Mutating a nanobody against a thioredoxin-like fold protein

The target was a thioredoxin-like fold domain-containing protein from unclassified Gammaproteobacteria.

Target sequence: MHIRFVKKIKADGNPCRKCIEVEQRLKDAGLLSRIDQIVIADETDLQSEGMRLAREYKVETAPFFIVENDAGETMVYTIFLKFLKEVLQPELTQKHHVSS

Starting nanobody (numbered sequentially, not by an antibody scheme): QVQLVESGGGLVQAGGSLRLSCAASGRTVSDFPMGWFRQAPGKEREFVAAISSFGGSTYYADSVKGRFTISRDNAKNTVYLQMNSLKPEDTAVYYCAAASGRRIRVYDPESYGYWGQGTQVTVSS

In silico complex, binder last:
């Protein structure tokens, strides 16, 4: 499973407020290490990787997550709580065990 | 290529409201920053408002903050400027513009590669 976290830099050069909030929530939950790549959507550069991804996946909000599973399926999440429950939480909420 | 067509201009009394529309073709309005500029006779073109390519962030000139609202309807591929509490100094030709290229600054007219023909707004006292 491969997780990209796409963050926006606004056209005035400031980070998007929601991006800061979501990143802080991941840090506070100890989940930031689950992100394989942070990608920047720089509104001052329409060719930045995050801007190209937003156009490719037709995403209208920031931040968002692109999740590629082992079966080759790609899912795009624009709602943090849905991303948490469907992608991160099943691995954290499985019945406790010292081994698998 | 990109075509921008403004509408909704006209004559309005001070304190009144007017809504400008900018219908775009050739490009999706959510893929590029969109802006409104205005030019009064004998003055340089000035920034009024802009809306980001995605995420919906908005930017306003200080002279219009709290009175004007830029918005976008992606289904209609149209950008709007709602103008409330209009003043005689708001009298100008209003232009819709679409950003192009790199090193974009939304308040800078040089960042915009596509422009409409303009719509006249006249605010009487």
């Amino acid at each position: 499973m491969h997780i990209r976290f796409v963050k926006k830099i606004k056209a005035d050069g400031n980070p998007c407020r929601k991006c800061i909030e979501v990143e802080q929530r991941l840090k506070d939950a100890g989940l930031l290490s689950r992100i394989d790549q942070i990608v920047i959507a720089d509104e001052t550069d329409l060719q930045s990787e995050g801007m190209r991804l937003a156009r490719e996946y037709k995403v209208e909000t920031a931040p968002f997550f692109i999740v590629e599973n082992d079966a080759g399926e790609t899912m795009v999440y624009t709602i943090f709580l849905k991303f948490l429950k469907e992608v991160l939480q099943p691995e954290l909420t499985q019945k406790h065990h010292v081994s698998s | 290529q990109v075509q921008l067509v403004e509408s909704g201009g006209g004559l309005v009394q001070a304190g009144g409201s007017l809504r400008l529309s900018c219908a775009a073709s050739g490009r999706t309005v959510s893929d590029f920053p969109m802006g409104w500029f205005r030019q009064a006779p004998g003055k340089e073109r000035e920034f009024v408002a802009a809306i980001s390519s995605f995420g919906g962030s908005t930017y306003y000139a200080d002279s219009v903050k709290g009175r004007f609202t830029i918005s976008r309807d992606n289904a209609k591929n149209t950008v709007y400027l709602q103008m409330n509490s209009l003043k005689p100094e708001d009298t100008a030709v209003y232009y819709c513009a679409a950003a192009s290229g790199r090193r974009i600054r939304v308040y800078d007219p040089e960042s915009y590669g596509y422009w409409g023909q303009g719509t006249q707004v006249t605010v009487s006292s």

All structures and effects described here are computed predictions that have not been verified by measurement.

1. The V106L substitution was predicted to be about neutral for affinity. Valine at this CDR3 position rested against the target's A11, and leucine did the same, while the binder's Y59 lost its packing on target D12. The extra carbon found no new partner, and the starting nanobody remained the best design so far.

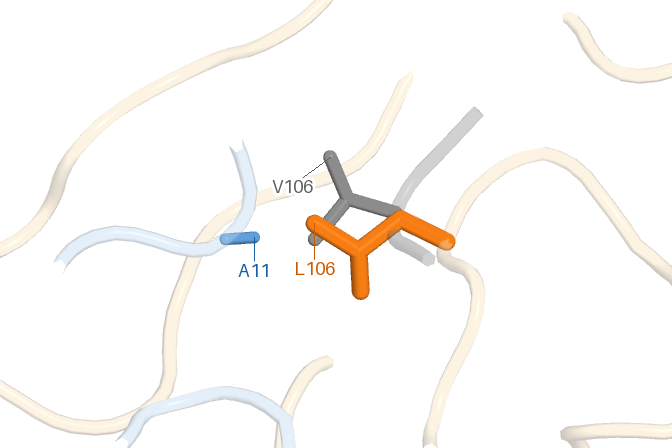
V106L beside target A11, with the old side chain in gray, the new one in orange and target residues in blue. Only one of the repeated predictions is pictured each time, with dashes for its possible hydrogen bonds; the text goes by what most predictions agree on, which may be fewer bonds.

2. For P33R, predicted affinity was compromised. The CDR1 proline only grazed target L46, and with arginine the model could not place the binder reliably. A long, charged side chain may be a poor neighbor for that leucine, or the loop may have needed proline's rigidity. Proline stayed.

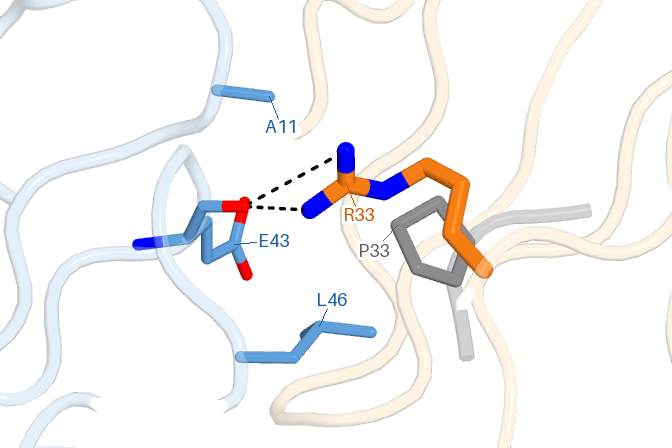
P33R with target A11, E43 and L46.

3. Following G101Q, the complex showed impaired binding in the model. This CDR3 glycine made only marginal contact with target L46, and the glutamine variant had no dependable bound structure. So little contact does not explain the loss, though glycine may allow a backbone shape that other residues resist.

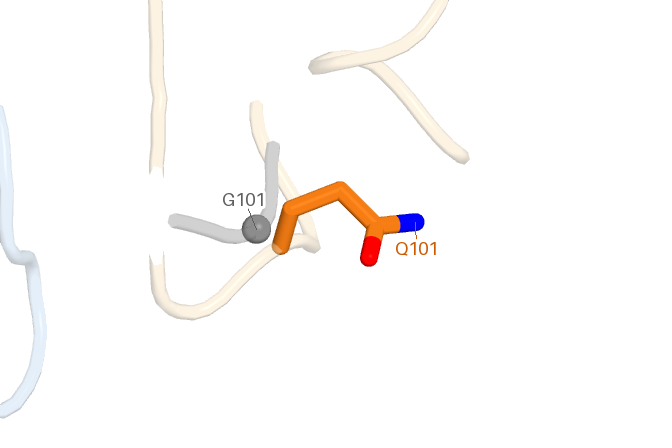
G101Q, with no target residue near enough to be drawn.

4. R102L was expected to make the binder less sticky toward the target. The CDR3 arginine lay against target loop residues D45 and Q47 and formed a salt bridge with D45. Leucine cannot pair with a carboxylate, which probably explains why no convincing complex emerged. Arginine was kept.

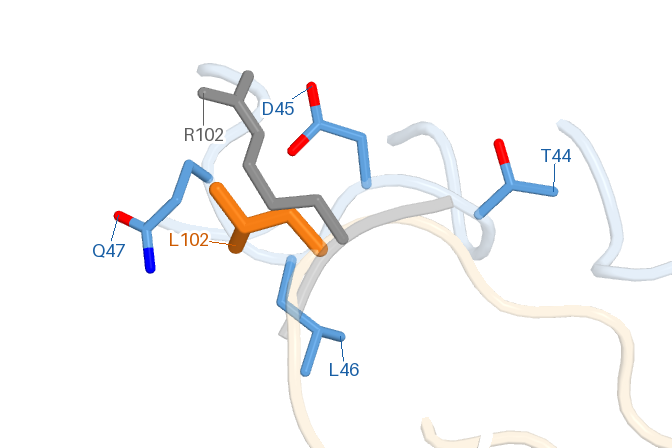
R102L overlaid on the earlier design's pose, with target T44, D45, L46 and Q47.

5. The F54G substitution reduced predicted affinity. The binder's F54, in CDR2, was nestled among the target's strand residues K8, A41 and F64, helix residues M51 and A54, and loop residues E60, T61 and A62. Its backbone also hydrogen-bonded to K8. With glycine the binding mode became uncertain, presumably because this largely nonpolar pocket was left empty.

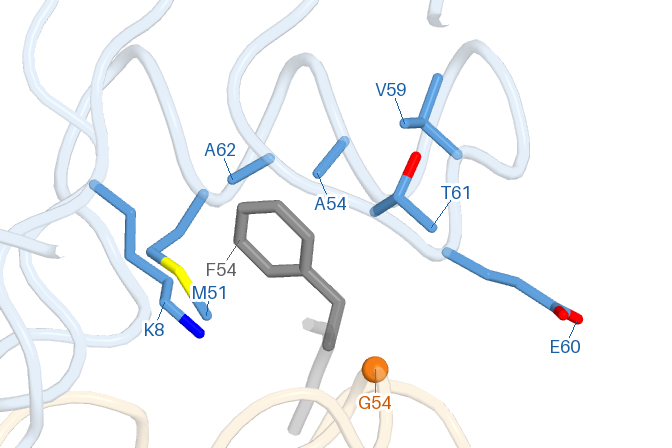
F54G overlaid on the earlier design's pose, with target K8, M51, A54, V59, E60, T61 and A62.

6. With I104A, modelled affinity fell. The CDR3 isoleucine packed against target T44 and L46 and made a backbone-to-backbone hydrogen bond with T44. Alanine could in principle keep that bond, yet the variant could not be placed with confidence, suggesting that side-chain bulk mattered here.

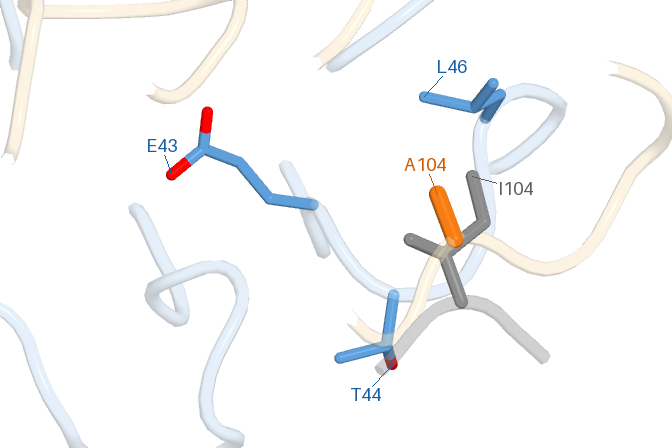
I104A with target E43, T44 and L46.

7. Following I104L, predicted binding improved greatly. Leucine kept isoleucine's contacts with target T44 and L46, including the backbone bond, and also reached E43. Elsewhere, the binder's S52 gained a hydrogen bond to target K8, S57 settled against K10, and R102 formed a backbone bond with L46, while R103 lost its backbone bond to T44. Moving the branch point one carbon outward apparently let both CDR2 and CDR3 seat better. This became the best design so far.

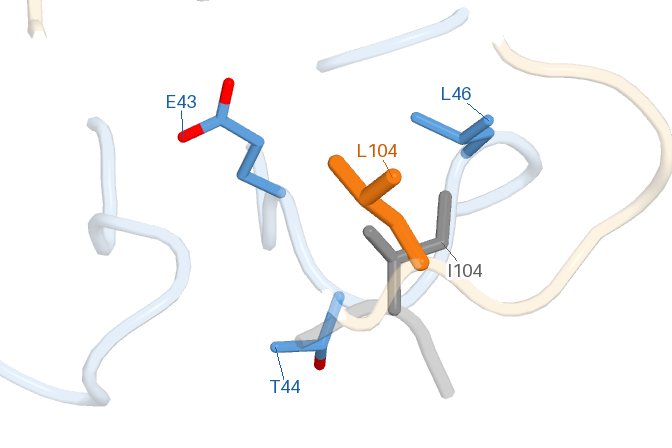
I104L with target E43, T44 and L46.

8. G101H, added to the I104L design, made the binder far less sticky in the model. Glycine only brushed target L46 and Q47, and histidine left the binder without a trustworthy placement. As with glutamine, the contacts gave no clear reason, but the loop may have had little tolerance for a bulky side chain here.

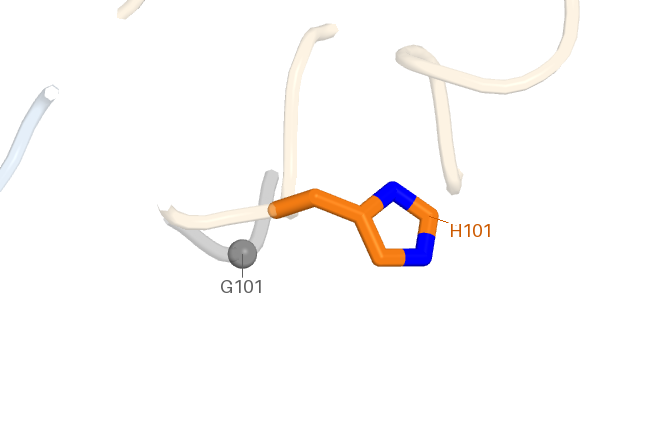
G101H, with no target residue within drawing range.

9. The S57I substitution lowered predicted affinity. The CDR2 serine hydrogen-bonded to target K8 and leaned on K10. Isoleucine packed against both lysines but could not make the hydrogen bond, and the binder's R102 lost its packing on target D45. Nonpolar contact seemed a poor trade for a polar partner to K8.

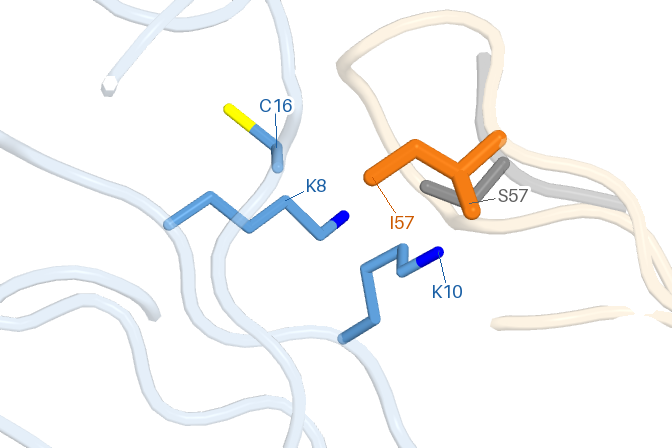
S57I with target K8, K10 and C16.

10. For S52R, predicted affinity was severely compromised. This small CDR2 serine hydrogen-bonded to target K8, and the arginine variant yielded no reliable complex. Arginine probably crowded the site, and it would also bring a positive charge close to the lysine.

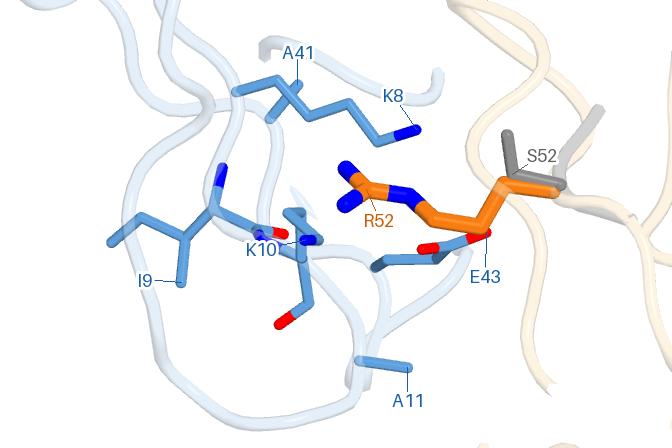
S52R overlaid on the earlier design's pose, with target K8, I9, K10, A11, A41 and E43.

11. Following S52T, modelled binding was impaired. Threonine hydrogen-bonded to and packed against target E43, but serine's bond to K8 was gone, and the binder's S57 lost contact with target K10. Even with the hydroxyl preserved, one added methyl group seemed enough to disturb the local fit.

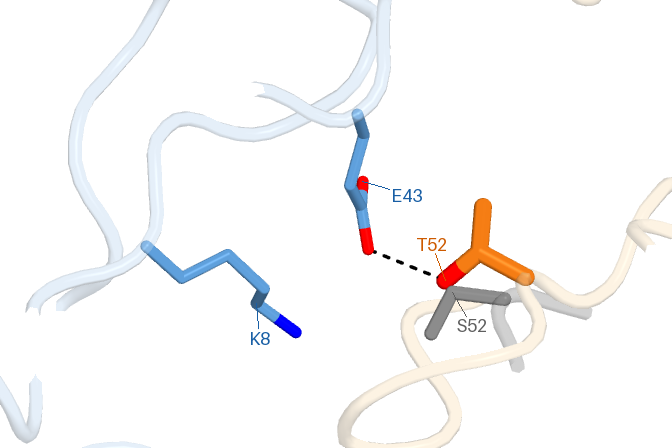
S52T with target K8 and E43.

12. S57V was expected to leave the binder less sticky. Like isoleucine, valine packed on target K8 and K10 while giving up serine's hydrogen bond to K8. The binder's S52 picked up a bond to target E43, which evidently did not compensate. Both results suggested that position 57 needed a polar group.

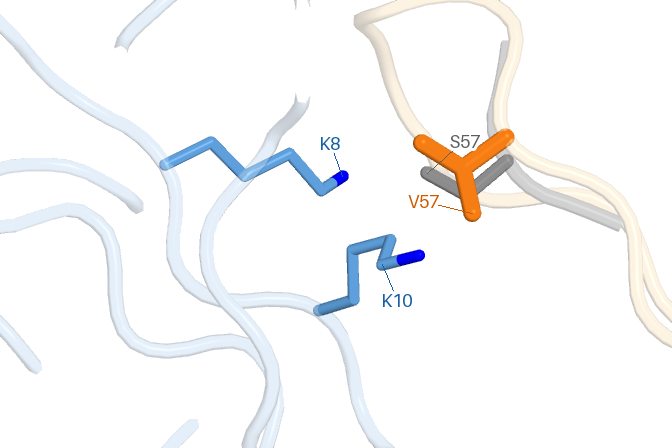
S57V with target K8 and K10.

13. The F54R substitution sharply reduced predicted affinity. Phenylalanine had filled the pocket lined by target M51, A54, A62 and F64, and with arginine no credible bound arrangement was found. Together with the glycine result, this suggested that the pocket needed nonpolar bulk, and that a large charged side chain could not stand in for the ring.

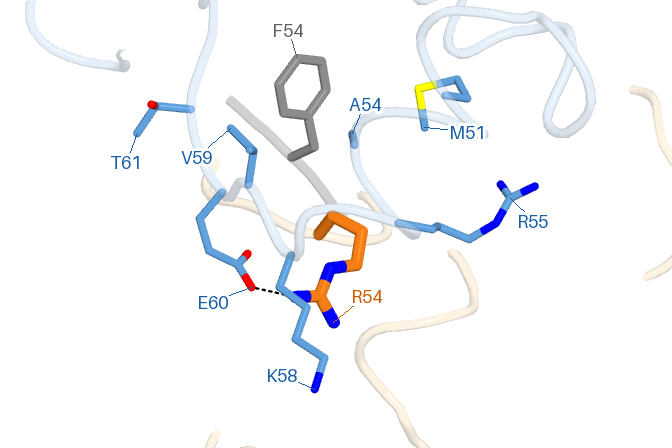
F54R with target M51, A54, R55, K58, V59, E60 and T61.

14. With S52N, modelled affinity dropped steeply. Asparagine can form hydrogen bonds, but when it replaced the serine that bonded to target K8, the model no longer settled on a complex. Arginine, threonine and asparagine are all larger than serine, so limited room was the simplest explanation for all three results.

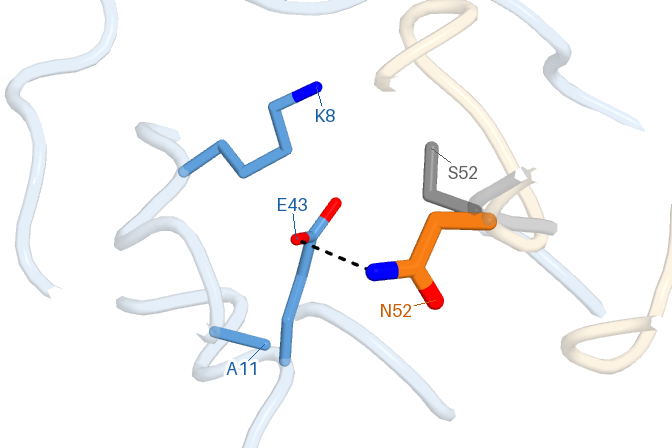
S52N with target K8, A11 and E43.

15. Following S57D, predicted binding improved. Aspartate turned serine's hydrogen bond with target K8 into a salt bridge and kept the packing on K10. It also sat near the like-charged target E43, a cost that the pairing with lysine apparently outweighed. The binder's S52 gained a bond to E43, but it had done so with S57V too, so charge was the likelier cause. I104L/S57D became the best design so far.

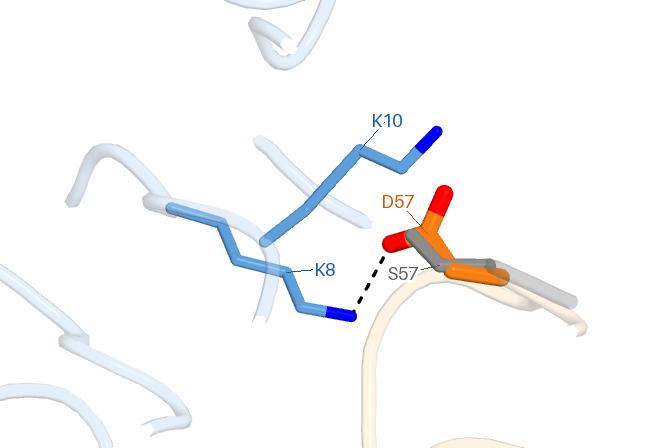
S57D with target K8 and K10.

16. L104Y made the binder stickier in the model. Tyrosine preserved leucine's backbone bond to target T44, packed on E43, T44 and L46, and extended to A11. The larger ring thus spanned two target loops, which plausibly accounted for the gain. It was carried forward alongside D57.

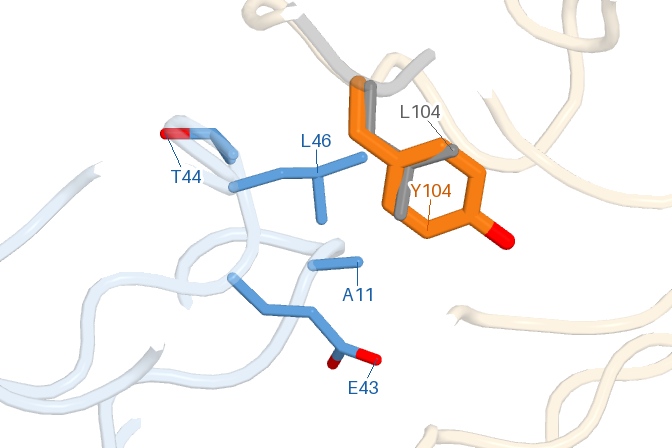
L104Y with target A11, E43, T44 and L46.

The best design overall was S57D/I104Y relative to the start. Its interface was modelled with confidence, and it was predicted to bind far better than the starting nanobody.

Final sequence: QVQLVESGGGLVQAGGSLRLSCAASGRTVSDFPMGWFRQAPGKEREFVAAISSFGGDTYYADSVKGRFTISRDNAKNTVYLQMNSLKPEDTAVYYCAAASGRRYRVYDPESYGYWGQGTQVTVSS

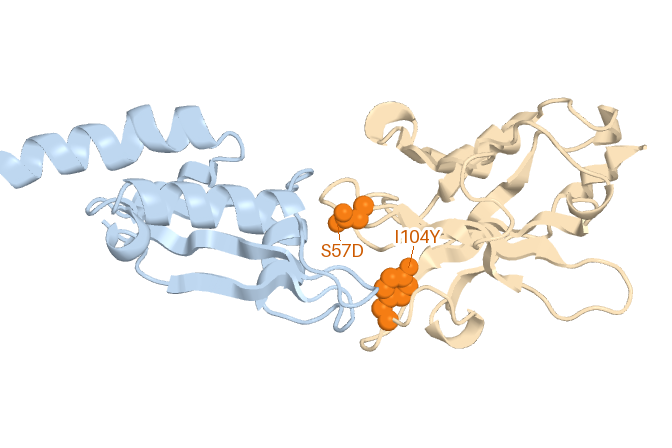
The whole final complex, with the target in pale blue, the binder in pale orange and side chains that differ from the start as orange spheres.

For this target, the predictions favored a nonpolar anchor in CDR2 with well-matched polar residues beside it. The binder's F54 filled the pocket around target M51, A54, A62 and F64. Position 52 did best as serine, small enough to fit while bonding to target K8 and E43, and position 57 did best as aspartate, paired with K8.

In CDR3, the predictions favored a large packing residue at 104, with tyrosine ahead of leucine, then isoleucine, then alanine. They also favored keeping R102 opposite target D45, while position 106 accepted valine or leucine. Further contacts in the final model were never tested by mutation: binder D31 with target R55 and K58, F32 with R55, G55 and N74 with E60, and Y59 with K10, A11, D12 and E43.

The changes to avoid, according to the predictions, were emptying the F54 pocket or putting a positive charge in it, enlarging S52, placing branched hydrophobic residues at 57, shrinking 104 and removing the charge at 102. The binder's P33 and G101 were also best left alone, even though they had hardly touched the target when they were mutated.